# Antibody variants against ribosomal protein eL38

The target was the large ribosomal subunit protein eL38 from Bilateria.

Target sequence: MPKEVKDIKHFLLIARRKDARSVIIKRNSERVTRQGNTKFKVRCSRYLYTLSVGDKEKAEKLKQSLPPGLNVKEIKPNSKST

Starting antibody Fv, with VH and VL each numbered sequentially: VH: QVQLQESGPGLVKPSETLSLTCTVSGFIDELDALHWVRQAPGKGLEWLGVIWGDGYAYYNTPFTSRLTISVDTSKNQFSLKLSSVTAADTAVYYCARHGAGNDMHWGQGTLVTVSS VL: EIVLTQSPDFQSVTPKEKVTITCRASQSVSSNLHWYQQKPDQSPKLLIKHASTLASGIPSRFSGSGSGTDFTLTINSLEAEDAATYYCQQTGGWVLTFGQGTKLEIK

Backbone model:
Amino acid sequence: MPKEVKDIKHFLLIARRKDARSVIIKRNSERVTRQGNTKFKVRCSRYLYTLSVGDKEKAEKLKQSLPPGLNVKEIKPNSKST
Amino acid sequence: QVQLQESGPGLVKPSETLSLTCTVSGFIDELDALHWVRQAPGKGLEWLGVIWGDGYAYYNTPFTSRLTISVDTSKNQFSLKLSSVTAADTAVYYCARHGAGNDMHWGQGTLVTVSS
Amino acid sequence: EIVLTQSPDFQSVTPKEKVTITCRASQSVSSNLHWYQQKPDQSPKLLIKHASTLASGIPSRFSGSGSGTDFTLTINSLEAEDAATYYCQQTGGWVLTFGQGTKLEIK
């Protein structure tokens, strides 16, 4: 089961762990967003940790703050119903 | 416009501690990644380590026992201390920050000479 | 540690010619390979990020390609101001490393 993380600082600490392998970044459109416009998911050995970030500037900053050595994949938002 | 500026003594005696400060013209956010890189005269670039604005630091392997990187967000500064220096530590020292779009912004560099 | 080996170490070139510089990584860095230009007495300047993305303000005669372990920086129609030392740098590992540099001179 994914583990939800509510704090950007805590997410970054998890991403700095030696067992962190990859990060998936999914930006949701504003029309379908419940809470948070961007989701960051870090895969570690045991869990997938998920953070939701509503502020677009903070999300971009966090993306650029991710430690090196991670495999980062960004999923573009679907701005159309296709 | 200068965004980062290194400062500190240009001459350090062997066995002493090299200490440098980088002043950032904006503010340092907890998510900022702040780097030190050096270049010995006539040589290539050597990455020393990184610190984030939240105080977490990570060092290049040969330096883990001698290098400390610190950040003081209230002063918009981050610093380097390299202990037990020898002539091999003579270099131009650069500070750098990741900008928007993952661009690196570098200071001007400061030459530090280790000599008796 | 991921070692980056550039080729050539040095190249003397004529203006308007095409220049190719290669960088080989000791293990895969995916697309986490960046190119810098450094002129004498200046700080390094980012040219190409993530293997092939041109950095802001960099002329279109610069381009990059490759992924995994083999990467290329290309300068189409070399200009006199391009005389500099060029470095590749990787962020695929926790310890960032640079290639040894390639010095370009104008004939």
């Amino acid at each position: 089961m994914p583990k939800e993380v509510k704090d950007i600082k805590h997410f970054l600490l998890i991403a700095r762990r030696k067992d962190a392998r990859s990060v998936i970044i999914k930006r949701n459109s504003e029309r379908v967003t419940r809470q948070g416009n961007t989701k960051f998911k870090v895969r570690c050995s045991r869990y997938l940790y998920t953070l939701s970030v509503g502020d677009k500037e903070k999300a971009e900053k966090l993306k650029q703050s991710l430690p090196p050595g991670l495999n980062v994949k960004e999923i573009k938002p679907n701005s159309k119903s296709t | 416009q200068v965004q980062l500026q290194e400062s500190g003594p240009g001459l350090v005696k062997p066995s002493e501690t090299l200490s440098l400060t980088c002043t950032v013209s904006g503010f340092i956010d907890e998510l900022d990644a702040l780097h030190w890189v050096r270049q010995a005269p006539g040589k290539g670039l050597e990455w020393l380590g990184v610190i984030w604005g939240d105080g977490y630091a990570y060092y290049n392997t040969p330096f883990t026992s001698r290098l400390t990187i610190s950040v003081d967000t209230s002063k918009n500064q981050f610093s380097l201390k390299l202990s037990s220096v020898t002539a091999a530590d003579t270099a131009v020292y650069y500070c750098a920050r990741h900008g928007a779009g993952n661009d690196m912004h570098w200071g001007q560099g400061t030459l530090v000479t280790v000599s008796s | 540690e991921i070692v980056l080996t550039q080729s050539p170490d040095f190249q003397s070139v004529t203006p308007k010619e095409k220049v190719t510089i290669t960088c080989r990584a000791s293990q895969s860095v995916s697309s986490n390979l960046h190119w810098y230009q450094q002129k004498p007495d200046q700080s390094p300047k980012l040219l190409i990020k993530h293997a092939s993305t041109l950095a802001s303000g960099i002329p279109s005669r610069f381009s990059g390609s490759g992924s995994g372990t083999d990467f290329t920086l290309t300068i189409n129609s070399l200009e006199a101001e391009d005389a500099a030392t060029y470095y590749c740098q990787q962020t695929g590992g926790w310890v960032l490393t640079f290639g040894q540099g390639t010095k370009l001179e104008i004939k």

Every structure and binding outcome described here was predicted by computation, and none was measured.

## Candidate 1

The first changes were VL G92→A and VL W94→L, both in CDR-L3. The glycine had grazed target G69, while the tryptophan had rested against target R16 and P67. This candidate was predicted to bind more weakly than the starting design, which remained the running best. It could not be placed reliably on the target. Loss of the broad aromatic ring was a plausible cause, though the alanine may have contributed.

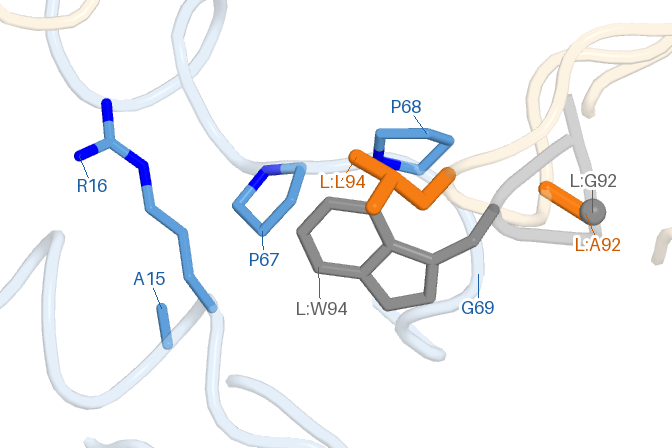
VL W94→L and VL G92→A are overlaid on the earlier pose near target R16, P67, P68 and G69, with old side chains gray, new ones orange and target residues blue. In every panel, a dashed line is a polar contact in that particular model; a bond that most other predictions lack is treated as absent in the text.

## Candidate 2

VL N32→I altered a CDR-L1 residue at the edge of target L70, and VL W94→I replaced the ring lying against target R16 and P67. The predicted effect was negative, and no dependable binding arrangement emerged. Isoleucine, like leucine, is hydrophobic but has no flat face, so hydrophobicity alone may have been insufficient at VL 94.

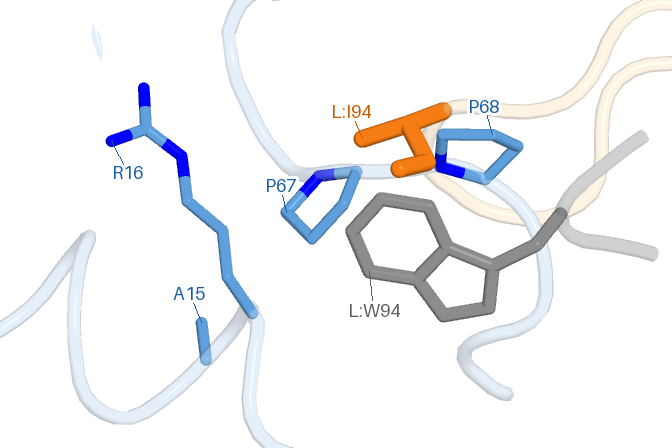
VL W94→I is overlaid on the earlier pose beside target A15, R16, P67 and P68.

## Candidate 3

The single change VH H98→K replaced a CDR-H3 histidine that had no consistent contact with the target. It was predicted to improve binding, and this candidate became the running best. The lysine lay against Q64 in a target helix, probably because its long, flexible side chain could span a gap that histidine could not.

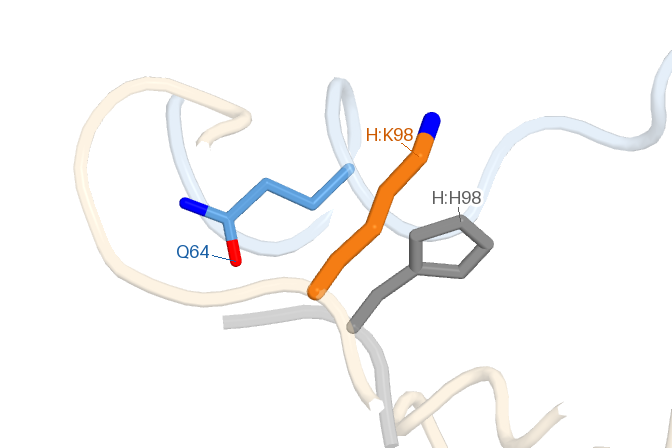
VH H98→K is shown with target Q64.

## Candidate 4

This candidate combined VH L31→F, VH G101→D and VL G93→P. The CDR-H1 leucine had nestled against target I8, K61 and S65, with a backbone hydrogen bond to S65. VH G101 had lightly touched target Q64, and VL G93 target P68 and G69. Binding was predicted to be much weaker than for the running best, and the complex was too uncertain to interpret. Phenylalanine may have crowded the leucine's site, or replacing two glycines may have strained the loops.

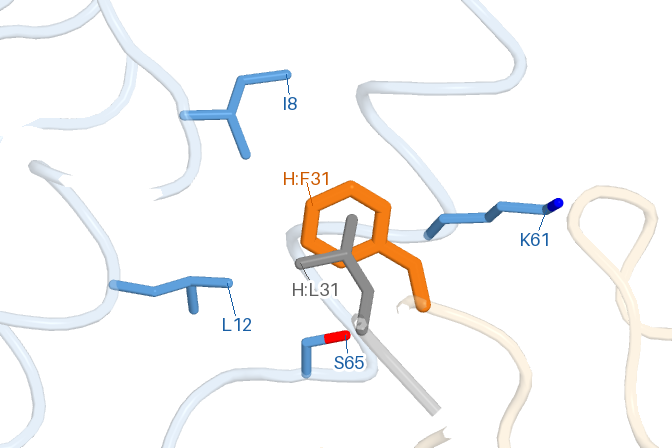
VH L31→F is shown among target I8, L12, K61 and S65.

## Candidate 5

VH W52→L and VH Y56→E changed CDR-H2. The tryptophan had covered target R16, P67 and P68 and hydrogen-bonded to the backbone of target S65, while the tyrosine had also leaned on R16. The predicted effect was strongly negative, with no trustworthy placement of the antibody. Although glutamate can pair with arginine, that possibility apparently could not make up for losing two aromatic surfaces and a hydrogen bond.

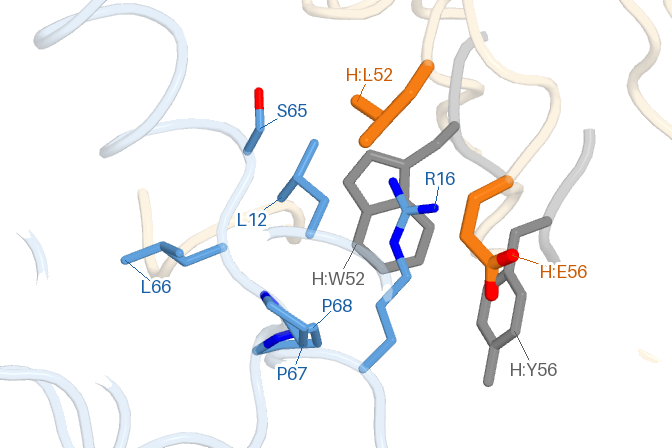
VH W52→L and VH Y56→E appear with target R16, S65, P67 and P68.

## Candidate 6

VL S30→T added a methyl group to a CDR-L1 residue that had just reached target N71. Predicted binding was essentially unchanged, so the running best stayed. Threonine made the same marginal contact, as might be expected of a conservative change at the rim of an interface.

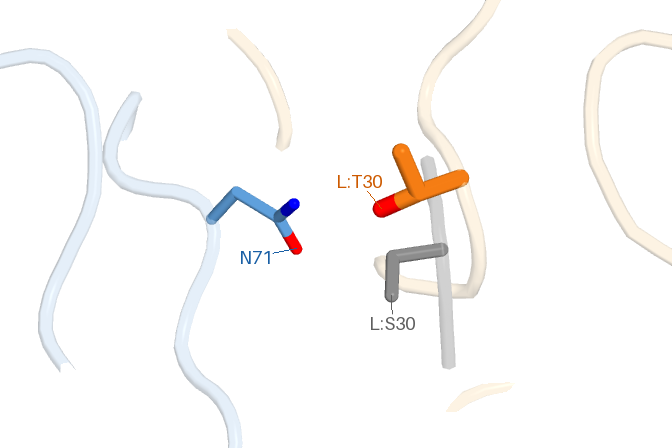
VL S30→T is shown beside target N71.

## Candidate 7

VH K98→Y replaced the lysine lying against target Q64. This change alone was predicted to impair binding severely. Tyrosine only skimmed Q64. Together with the earlier histidine, it suggested that a rigid ring fitted here less well than a flexible, positively charged side chain.

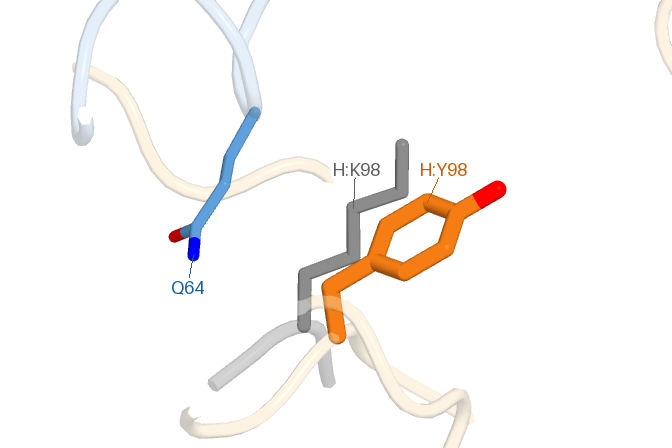
VH K98→Y is shown with target Q64.

## Candidate 8

VH D103→N changed a CDR-H3 residue with no persistent target contact, and VL G93→S changed one that had brushed target P68 and G69. The candidate was predicted to bind more tightly, and both changes entered the running best. The asparagine still lacked a partner and the serine made the same light contacts, so the interface did not explain the gain.

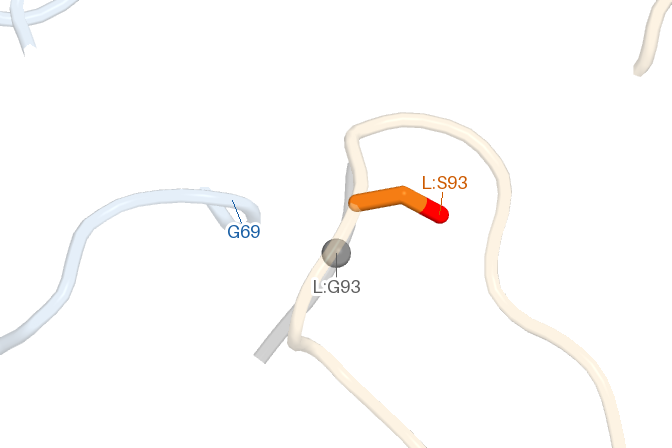
VL G93→S is shown near target G69.

## Candidate 9

VH L31→I came with VL T91→V and VL G92→Y. The leucine had contacted target I8 and K61 and bonded through its backbone to target S65. VL T91 had shared a backbone hydrogen bond with target G69, which VL G92 grazed. The predicted effect was negative by a wide margin.

Both backbone bonds survived, isoleucine added packing with target L12 and S65, and tyrosine brushed target G69 and L70. However, VH W52 lost a hydrogen bond to S65. The new side chains may have disturbed the fit there, though no single change could be blamed.

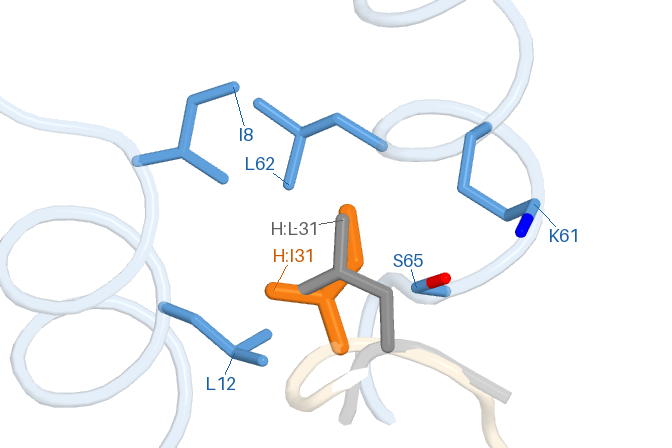
VH L31→I appears among target I8, L12, K61, L62 and S65.

## Candidate 10

The changes were VH G53→A, VH Y56→F and VH A100→G. The glycine had no regular target partner, the tyrosine had rested on target R16, and the alanine had skimmed target Q64. This candidate was predicted to bind far more weakly, and its position on the target was unresolved. Even such small changes can matter: alanine might have distorted the CDR-H2 turn, or the tyrosine hydroxyl might have been useful.

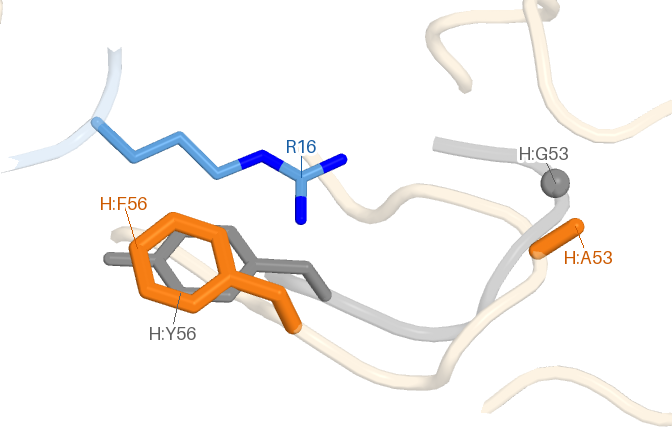
VH Y56→F and VH G53→A are shown with target R16.

## Candidate 11

This candidate carried VH D32→S, VL N32→I and VL S93→R. The aspartate had formed a salt bridge with target K61. The asparagine had faint contact with target L70, and the serine with target P68 and G69. Together the changes were predicted to impair binding greatly, and no reliable complex was obtained. Removing an acid and adding an arginine probably suited this lysine- and arginine-bearing surface poorly.

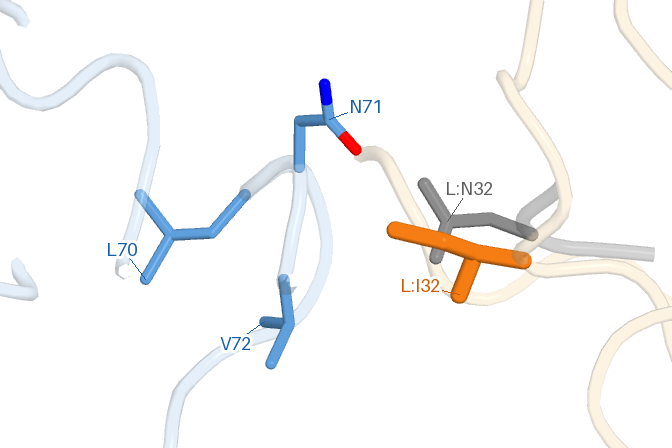
VL N32→I is overlaid on the earlier pose near target L70, N71 and V72.

## Candidate 12

VH D29→G, VH W52→Y and VH Y56→G were made together. The aspartate had paired with target K61, and both rings had lain against target R16. The tryptophan had also covered target P67 and P68 and hydrogen-bonded to target S65. The predicted effect was sharply negative, and the binding geometry was uncertain. Keeping an aromatic residue at VH 52 was apparently not enough when the neighboring ring and a salt bridge were also removed.

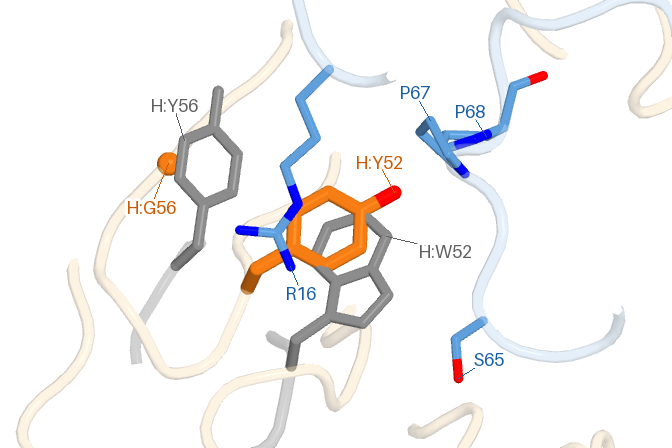
VH W52→Y and VH Y56→G appear with target R16, S65, P67 and P68.

## Candidate 13

VH D54→Y replaced a salt-bridge partner of target R16, and VL S93→R replaced the serine bordering target P68 and G69. The candidate was predicted to bind much more weakly.

The antibody shifted, with the tyrosine against target L12 and the new arginine lacking a stable contact. VH L31 gained contact with target L62, but VH E30 lost its salt bridge to target K9, and VH W52 lost both its packing with R16 and its bond to the target S65 backbone. The aspartate may therefore have helped hold CDR-H2 in register.

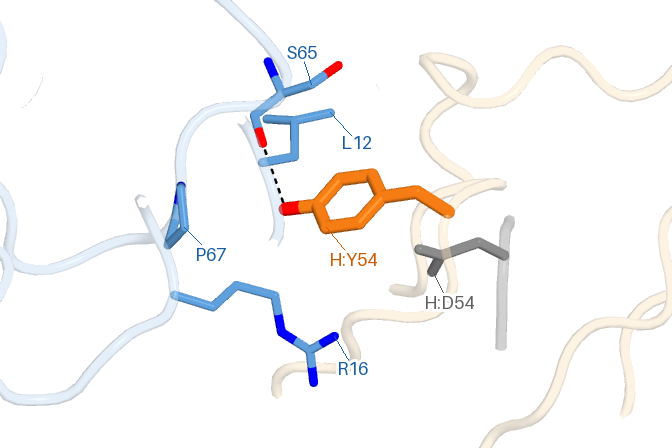
VH D54→Y is shown with target L12, R16, S65 and P67.

## Candidate 14

The changes were VH L34→F, VH K98→R and VH N102→Y. The leucine had no lasting target contact, whereas the lysine had lain against target Q64 and the asparagine had grazed it. The predicted effect was about neutral, and none was carried forward. Arginine kept the Q64 contact, consistent with a preference for a long, flexible, basic side chain, while neither new ring steadily engaged the target.

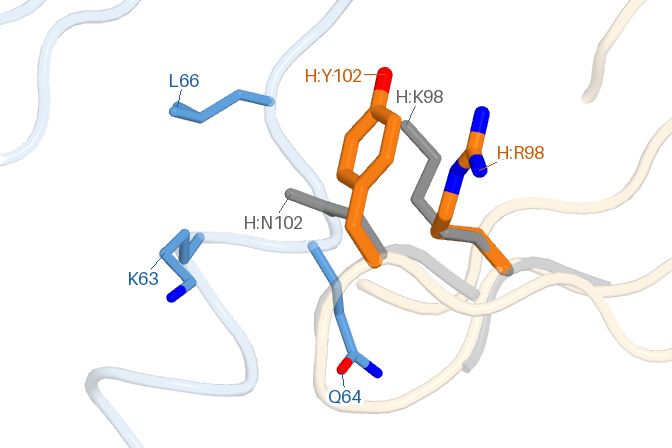
VH K98→R and VH N102→Y appear near target K63, Q64 and L66.

## Candidate 15

This candidate joined VH E30→Y, VH A100→N and VL W94→Q. The glutamate had lain against target K9 in a salt bridge, the alanine had brushed target Q64, and the tryptophan had covered target R16, P67 and P68. The combination was predicted to impair binding.

In a shifted pose, the tyrosine met target K9 and L12, and the asparagine met target E57. The glutamine contacted target Q64 and P68 and hydrogen-bonded to the target L66 backbone. VH Y58 and VH K98 also gained interactions. VH W52 settled against target S65 but lost its bond to that backbone and its packing with R16 and P67. The new contacts seemingly did not repay the loss of aromatic packing.

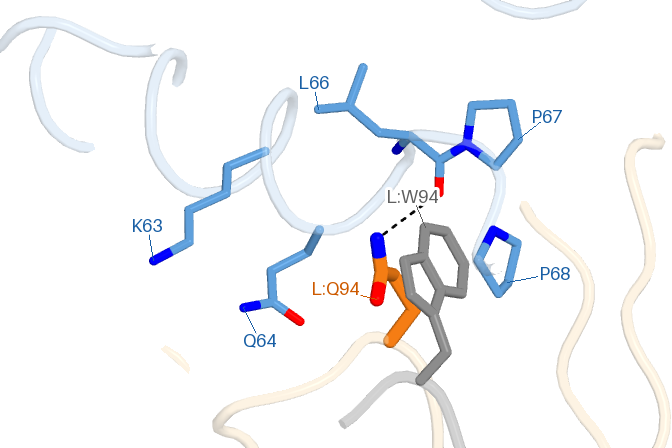
VL W94→Q is shown near target Q64, L66, P67 and P68, with the old binder overlaid on the new pose.

## Candidate 16

VH L31→N and VH D32→G came with VL S30→G. The leucine had packed with target I8 and K61, the aspartate had paired with K61, and the serine had just reached target N71. Binding was predicted to be weaker.

Asparagine kept the backbone bond to target S65 but lay against target L12 instead. VH G32 only skimmed S65, and VL G30 had no consistent partner. VL S93 gained a backbone bond to target G69, and VH R97 no longer sat near the like charge of K61, but VH W52 lost a bond to S65. The lost packing and polar bonds probably outweighed the gains.

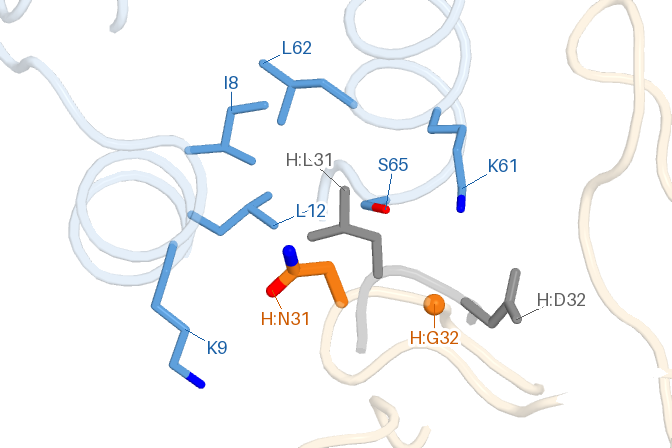
VH L31→N and VH D32→G appear with target I8, L12, K61 and S65.

## Candidate 17

VH A100→L and VH G101→N enlarged two CDR-H3 residues that had lightly touched target Q64. Predicted binding stayed about level, and the running best was retained. Both new residues grazed Q64, the asparagine also grazed target E60, and VH N102 gained a backbone hydrogen bond to Q64. This part of the loop seemed to have room for larger side chains without profiting from them.

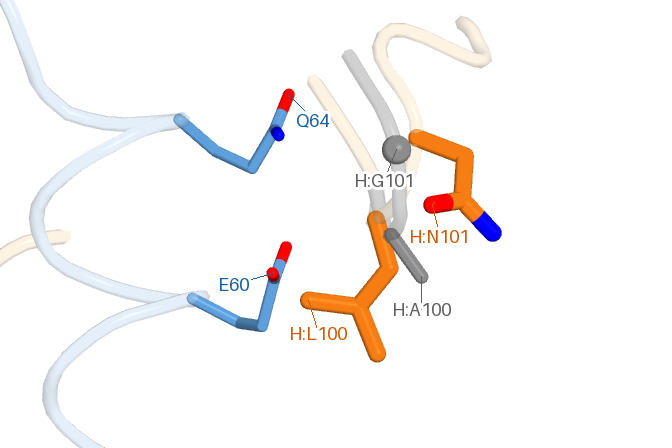
VH G101→N and VH A100→L are shown beside target E60 and Q64.

## Candidate 18

The changes were VH A33→V, VH A100→E and VH N102→G. The first residue, in CDR-H1, had no sustained target contact, and the other two had brushed target Q64. The predicted effect was positive, making this candidate the running best.

Valine sat against target S65, while glutamate only skimmed target E60. The backbones of VH G101 and VH G102 hydrogen-bonded to E60 and Q64, respectively. Valine may have filled a small gap, and glycine may have let the loop settle against the helix, but their contributions were not separated.

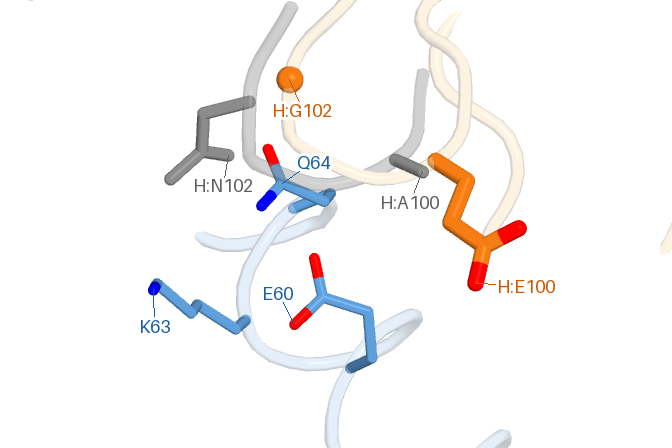
VH N102→G and VH A100→E appear with target E60, K63 and Q64.

## The overall best and what the predictions favored

Candidate 18 was the best overall and was predicted to bind far more tightly than the start. It carried VH A33→V, H98→K, A100→E, N102→G and D103→N, together with VL G93→S.

Final sequence: VH: QVQLQESGPGLVKPSETLSLTCTVSGFIDELDVLHWVRQAPGKGLEWLGVIWGDGYAYYNTPFTSRLTISVDTSKNQFSLKLSSVTAADTAVYYCARKGEGGNMHWGQGTLVTVSS VL: EIVLTQSPDFQSVTPKEKVTITCRASQSVSSNLHWYQQKPDQSPKLLIKHASTLASGIPSRFSGSGSGTDFTLTINSLEAEDAATYYCQQTGSWVLTFGQGTKLEIK

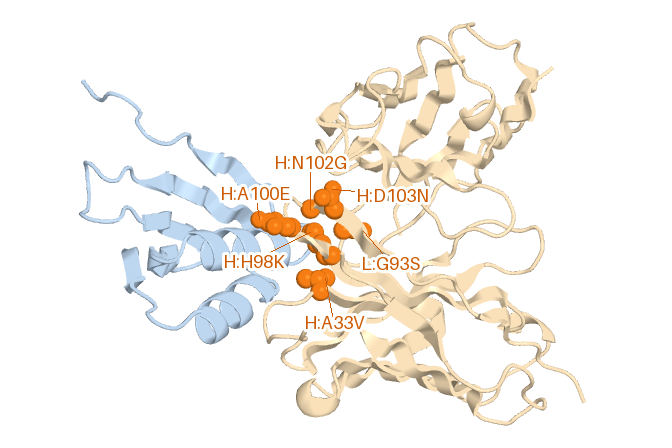
The whole final complex is shown with the target pale blue, the binder pale orange and the side chains that differ from the start as orange spheres.

The predictions favored broad aromatic surfaces around target R16, P67 and P68. Tryptophans at VH 52 and VL 94 covered this patch, with VH W52 also hydrogen-bonding to target S65. VH Y56 and the acidic VH D54 both engaged R16. Alongside them, VL L96 met P68 and the backbone of VL T91 bonded to target G69.

Along the target helix from E60 to S65, the favored design placed acids at VH 29 and 32 to pair with K61, a leucine at VH 31 that also reached target I8, and a small hydrophobic valine at VH 33. Target Q64 was best served by a long, flexible, basic residue at VH 98, the preference most directly supported by single changes. Glycines at VH 101 and 102 supplied backbone hydrogen bonds.

The predictions disfavored a ring at VH 98, as well as candidates that replaced the interface aromatics, VH L31, or the acids facing target R16 and K61, or that put arginine at VL 93. Apart from VH 98, these warnings came from combined changes and were less certain for any one position. New contacts generally brought no predicted benefit when they came at the expense of those made by VH W52.